User: A loop proline, flanked by a leucine and a histidine, sits at the center of a site on a bacterial Lrp/AsnC ligand binding domain-containing protein. What does a nanobody need there?

Target: MLTAFVMIHAAPDKIAAVAQAIADLPHVAEVYSVTGDIDIIAVVRLNDYEQLAEIVPEALSQVPGVLRTNTVLAFRRFSAKDLAAAWDIGVS

Starting nanobody: QLQLVESGGGLVQAGGSMRLSCAASGTIKGILMGWHRQAPGKQRELVAKIYGKLPEYDDSVKGRFTISRDNTKNTVYLQMNSLKVEDTAVYYCAATPFSERDKTYWGQGTQVTVSS

Backbone model:
Amino acid sequence: MLTAFVMIHAAPDKIAAVAQAIADLPHVAEVYSVTGDIDIIAVVRLNDYEQLAEIVPEALSQVPGVLRTNTVLAFRRFSAKDLAAAWDIGVS
Amino acid sequence: QLQLVESGGGLVQAGGSMRLSCAASGTIKGILMGWHRQAPGKQRELVAKIYGKLPEYDDSVKGRFTISRDNTKNTVYLQMNSLKVEDTAVYYCAATPFSERDKTYWGQGTQVTVSS
Repeated sequence: MLTAFVMIHAAPDKIAAVAQAIADLPHVAEVYSVTGDIDIIAVVRLNDYEQLAEIVPEALSQVPGVLRTNTVLAFRRFSAKDLAAAWDIGVS
Repeated sequence: QLQLVESGGGLVQAGGSMRLSCAASGTIKGILMGWHRQAPGKQRELVAKIYGKLPEYDDSVKGRFTISRDNTKNTVYLQMNSLKVEDTAVYYCAATPFSERDKTYWGQGTQVTVSS
């Protein structure tokens, strides 16, 4: 399972509507409105690199109110689950 | 106002195949399209959705069902292979234009019955 973070600039008065529309799209796992220079971050997960790199950014940019996108692909995920067997302290 | 008409449902034996069609009254280009199903006594559930060239499937149908679209015919398809009795349901076509994001248009439904 591959992950991409799509950083989105949206029309200022349409950020919530854009975020909700993006949340309905295929393979979009999470959508956040954020502070700073960008407006929205979408987390996209699927197994196909070509879809993540090209088709997903194209689809998101077609949503009305999206001004531009910048996509960053994740190489490796780190989580507590990766350590769970040896170092799980939740029941000690 | 988008109208959706499903066709292609019917009776099929387990292990068989069937293709559903959803004809739209207007353009489906740039519209989120999907198939839902409702089995007796159950809530309606999403089976597959497609936007542009990007499909997504519920885990229960992944590998067996394929959603596709033909923008020139304004039609969405659901190819169902390796059918199981559990796939028995009324299948509904759904469409959400992003210009009216809060509105989802539904077809009347088509019955799919899988016999063992």

Advisor: The structures are models, and every binding effect is predicted from them rather than measured. Numbering is sequential along each chain, without an antibody scheme.

The binder's CDR2 surrounds that proline, target Pro26, while CDR1 touches target Asp24 and CDR3 lies against the helix carrying Ala21. Each variant is compared with the reference, the best design so far.

User: What does Tyr51Glu do in the binder's CDR2?

Advisor: The calculation disfavors it. The tyrosine rests against target Leu25, Pro26 and Ala59, and with glutamate the binder cannot be placed reliably. A charge probably suits this nonpolar patch poorly.

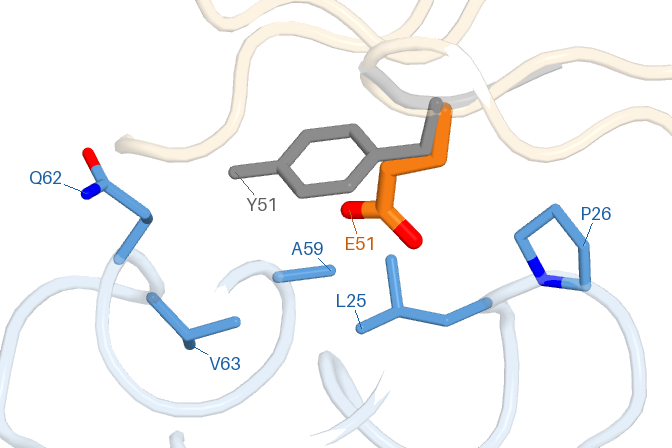
Tyr51Glu laid onto the reference pose, with the old side chain gray, the new one orange and target residues, including Leu25, Pro26 and Ala59, blue. Dashes in these pictures mark polar contacts in a single prediction; the discussion ignores those that don't recur across predictions.

User: And Phe98Trp, in CDR3?

Advisor: It is disfavored. Phenylalanine sits among target Ala21, Leu25, Val63 and Pro64. Tryptophan may be too bulky for that space, though the variant's pose is too uncertain to tell.

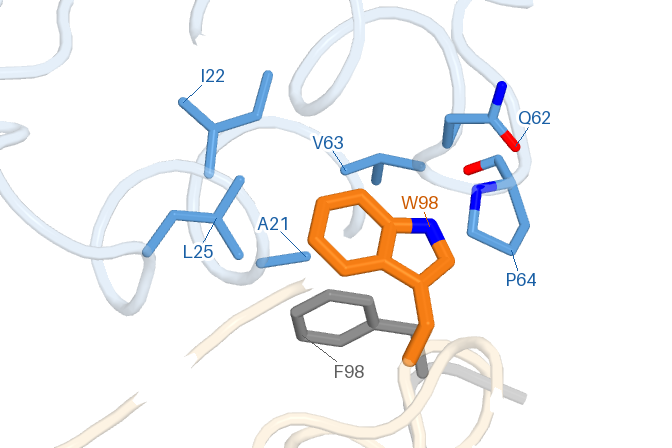
Phe98Trp overlaid on the reference pose near target Ala21, Leu25, Val63 and Pro64.

User: What about Leu32Phe in CDR1 with Arg101His in CDR3?

Advisor: The pair is disfavored by the calculation. In the reference, Leu32 meets target Asp24, and Arg101 lies along target Ala17, Gln20 and Ala21. The variant has no dependable placement, and neither mutation can be blamed separately.

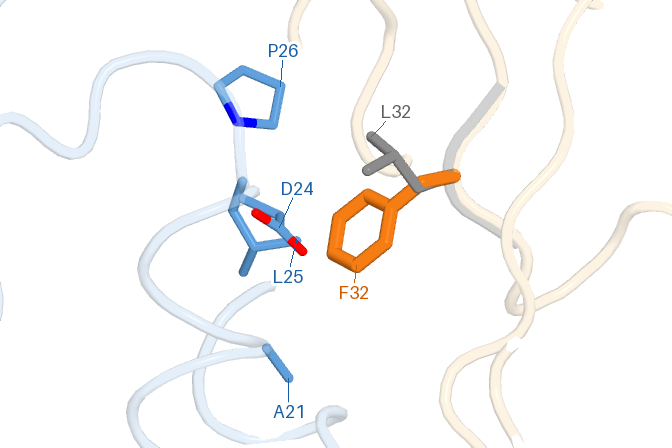
Leu32Phe overlaid on the reference pose near target Asp24 and Leu25.

User: Tyr51Leu together with Arg101Gln?

Advisor: This is disfavored too, with an unresolved pose. Leucine stays hydrophobic but lacks the flat ring that covers target Leu25 and Pro26, while glutamine shortens and neutralizes the side chain by the helix. Either could matter.

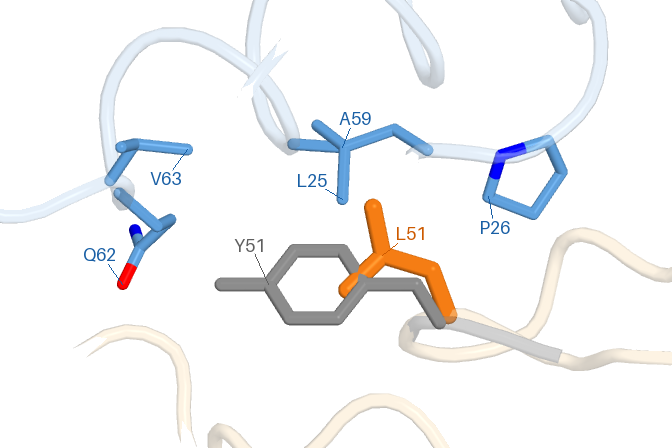
Tyr51Leu overlaid on the reference pose near target Leu25, Pro26 and Ala59.

User: How does Leu54Asn fare in CDR2?

Advisor: The calculation disfavors it. Leucine nestles against target Pro26, His27, Gln51, Ile55 and Val56. Asparagine yields no trustworthy complex, plausibly because its amide is costly to bury on a largely hydrophobic surface.

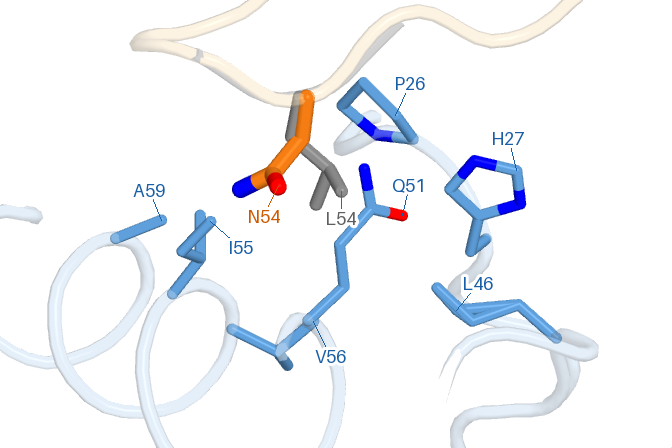
Leu54Asn overlaid on the reference pose near target Pro26, Ile55 and Val56.

User: And Leu54Asn combined with Arg101Gln?

Advisor: That combination is also disfavored, and its placement is uncertain. Leu54Asn is unfavorable alone, so this says little about glutamine except that it does not make up for the lost leucine.

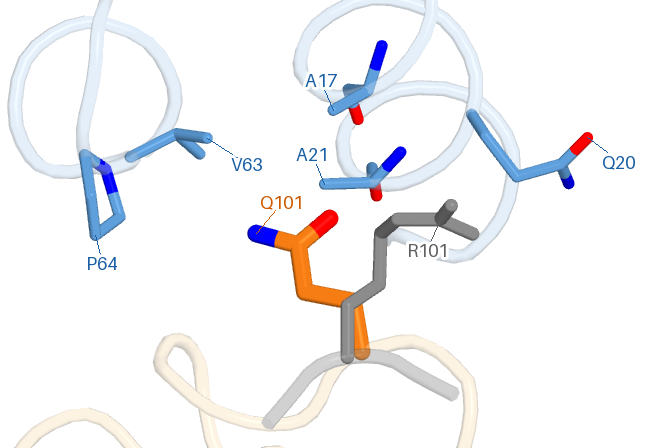
Arg101Gln overlaid on the reference pose near target Ala17, Gln20 and Ala21.

User: What happens with Tyr51Thr?

Advisor: It is disfavored, and no clear binding arrangement emerges. Threonine is probably too short to span target Leu25, Pro26 and Ala59. Together, the substitutions here suggest a preference for a broad aromatic side chain.

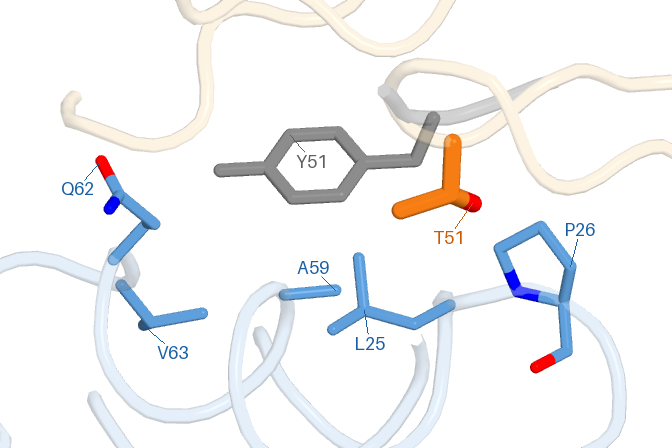
Tyr51Thr overlaid on the reference pose near target Leu25, Pro26 and Ala59.

User: Phe98Tyr?

Advisor: The calculation disfavors it and cannot settle on a pose. The added hydroxyl may crowd target Val63 and Pro64 or lack a hydrogen-bond partner. Like tryptophan, tyrosine is larger and more polar than phenylalanine.

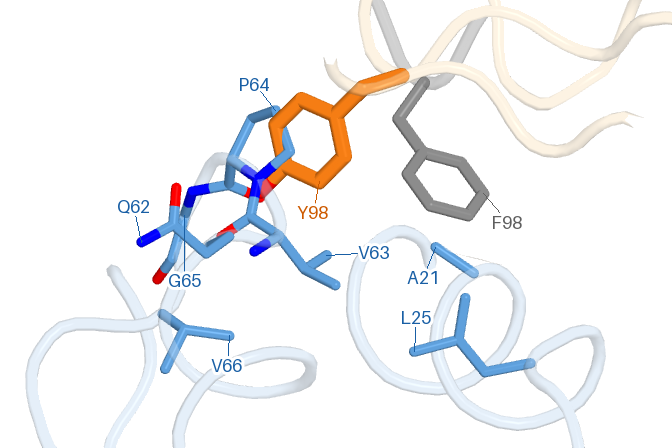
Phe98Tyr overlaid on the reference pose near target Leu25, Val63 and Pro64.

User: What about Lys53Thr, in CDR2?

Advisor: It is disfavored, so the starting design remains the reference. Lysine only grazes target Ile55, which does not explain why the variant lacks a reliable pose.

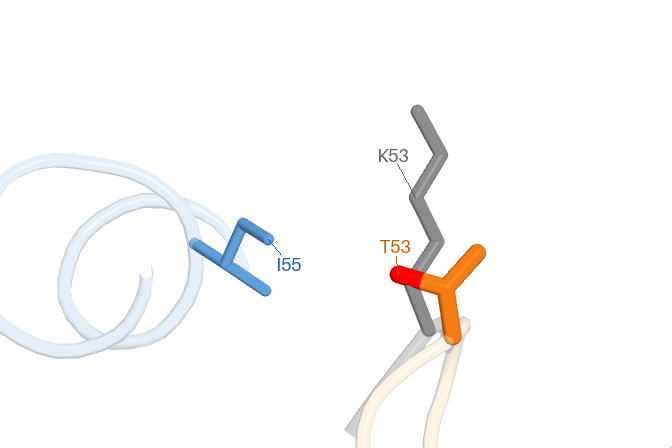
Lys53Thr overlaid on the reference pose near target Ile55.

User: And Pro97Asp, in CDR3?

Advisor: It is strongly favored by the calculation and becomes the reference. Neither residue touches the target consistently, although binder Tyr51 gains contact with target Gln62. Replacing proline may let the backbone seat neighboring Phe98 better, but the contacts do not establish that.

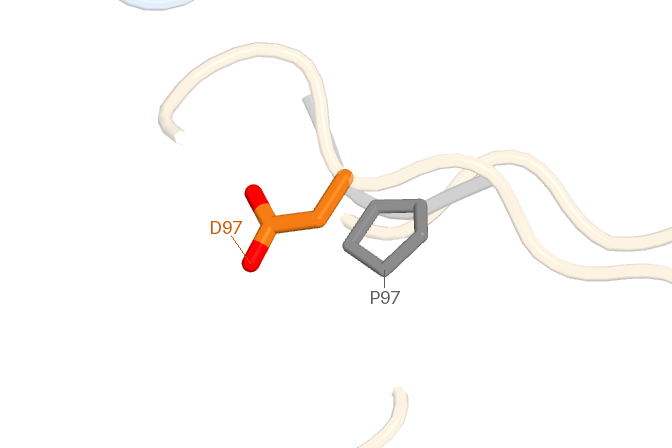
Pro97Asp, with no target residue close enough to draw.

User: What does Glu56Ala do in CDR2?

Advisor: The calculation disfavors it. Alanine still touches target Pro26 and His27 but loses glutamate's hydrogen bond to the His27 backbone. That bond is the likely reason to keep glutamate.

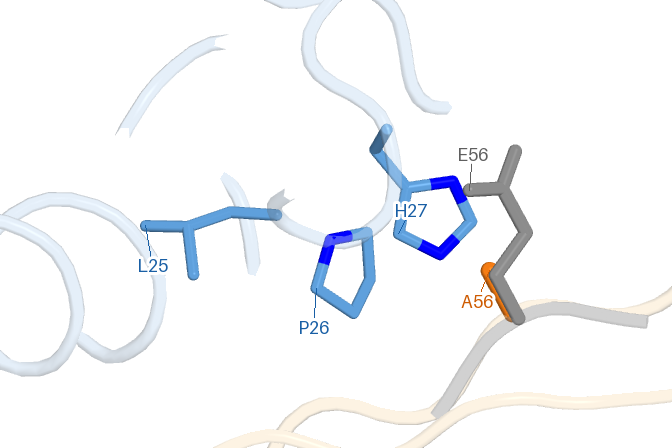
Glu56Ala beside target Leu25, Pro26 and His27.

User: And next door, Pro55Ala?

Advisor: This mutation is favored and joins Pro97Asp in the reference. Both residues hydrogen-bond to target His27 through their backbone, so the contacts offer no explanation. Alanine may let the loop make the same bond with less strain.

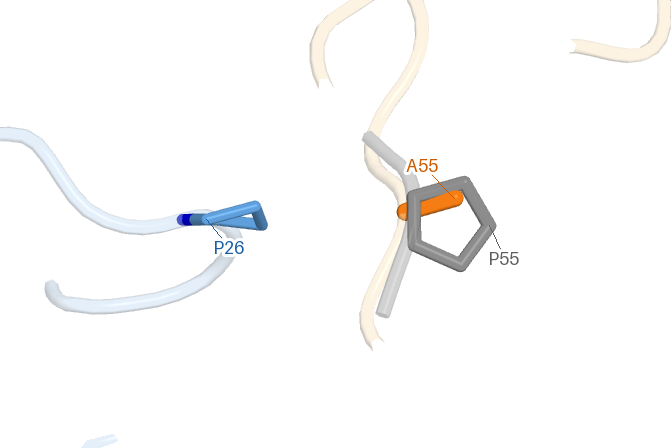
Pro55Ala beside target Pro26.

User: How does Asp102Asn fare in CDR3?

Advisor: The calculation is essentially indifferent, so the reference stays. Aspartate brushes target Gln20, whereas asparagine hydrogen-bonds to the backbone of target Ala17. Meanwhile binder Phe98 loses a contact it has with target Asp24 in this reference, perhaps offsetting the gain.

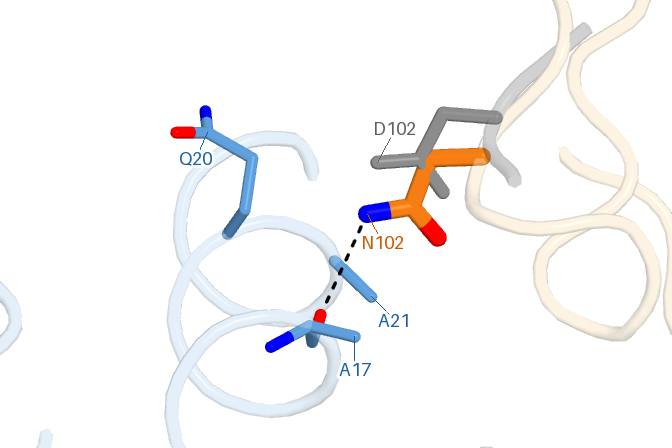
Asp102Asn beside target Ala17, Gln20 and Ala21.

User: Lys53Val?

Advisor: It is strongly disfavored. The binder adopts a different pose, with valine skimming target Ala17 where lysine skims Ile55. Valine and threonine both branch next to the backbone, so either might distort CDR2.

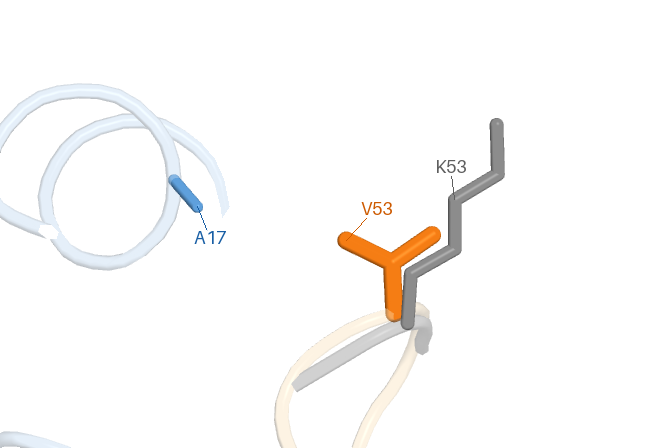
Lys53Val near target Ala17, with the old binder laid onto the new pose.

User: What about Arg101Asp together with Asp102Asn?

Advisor: The calculation favors the pair, and both carry forward. By this stage Arg101 has no persistent target contact, and its replacement only brushes target Ala17. Asn102, whose amide can donate a hydrogen bond, bonds to the Ala17 backbone and rests against target Ala21. Binder Phe98 trades target Asp24 for Val63, while binder Tyr51 loses contact with Val63 and a hydrogen bond to the backbone of target Gln62.

Since Asp102Asn alone is neutral, Arg101Asp appears necessary for the gain, but whether it would suffice alone is unknown.

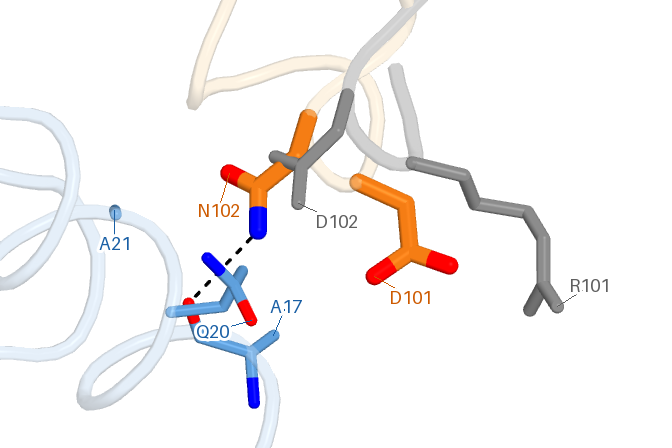
Arg101Asp and Asp102Asn beside target Ala17, Gln20 and Ala21.

User: What does Leu32Val do?

Advisor: The calculation strongly disfavors it. Leucine lies against target Asp24, whereas valine scarcely reaches Asp24 and Leu25. Being a carbon shorter, it probably leaves a gap.

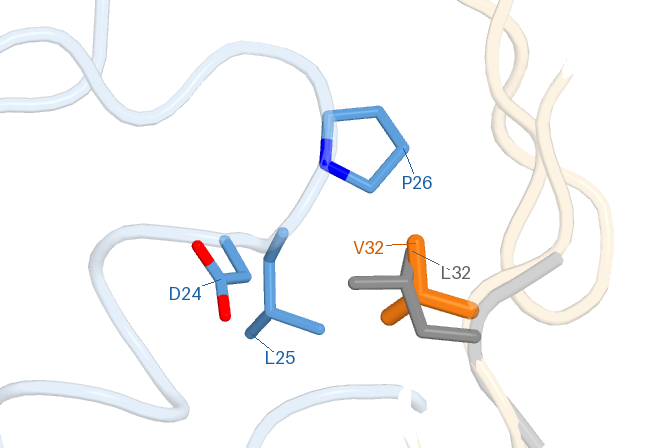
Leu32Val beside target Asp24, Leu25 and Pro26.

User: And Leu54Pro?

Advisor: It is strongly disfavored, with no dependable model of the complex. Proline probably cannot match leucine's reach toward target Pro26, Gln51, Ile55 and Val56, and it may also bend the loop.

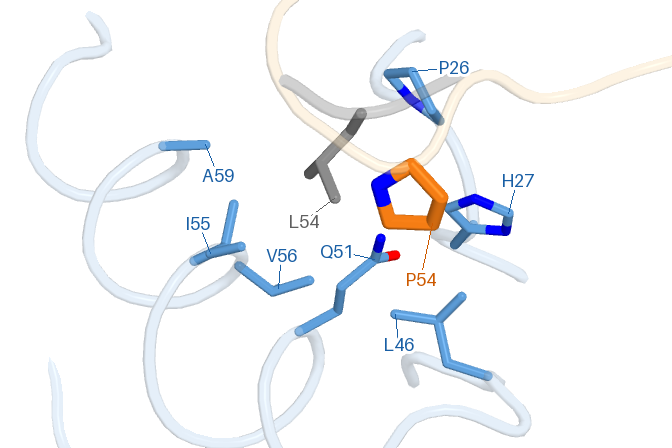
Leu54Pro overlaid on the reference pose near target Pro26, Gln51, Ile55 and Val56.

User: Which design ranks highest overall?

Advisor: The one carrying Pro55Ala, Pro97Asp, Arg101Asp and Asp102Asn. The calculation strongly favors it over the start and predicts its interface with confidence.

Its sequence: QLQLVESGGGLVQAGGSMRLSCAASGTIKGILMGWHRQAPGKQRELVAKIYGKLAEYDDSVKGRFTISRDNTKNTVYLQMNSLKVEDTAVYYCAATDFSEDNKTYWGQGTQVTVSS

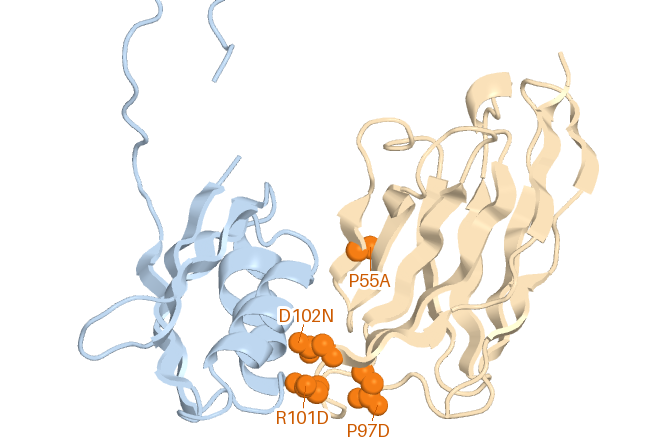
The final complex, with the target pale blue, the binder pale orange and side chains that differ from the start as orange spheres.

User: So what does this target want from a binder?

Advisor: The predictions favor closely fitted hydrophobic side chains around target Leu25 and Pro26. On the binder, that means an aromatic Tyr51 over both, Leu54 against target Ile55 and Val56, a plain phenyl ring at Phe98 between target Ala21 and Pro64, and Leu32 long enough to reach target Asp24.

Hydrogen bonds frame this patch in the model: binder Lys49 to the backbone of target Asp24, binder Glu56 and the Ala55 backbone to target His27, and binder Asn102 to the backbone of target Ala17.

Supporting loop positions matter too. The predictions favor alanine at binder position 55 and aspartate at 97 over proline, and Asp101 paired with Asn102. They disfavor small or charged replacements at 51, asparagine or proline at 54, larger rings at 98, shorter side chains at 32 and 56, and threonine or valine in place of Lys53.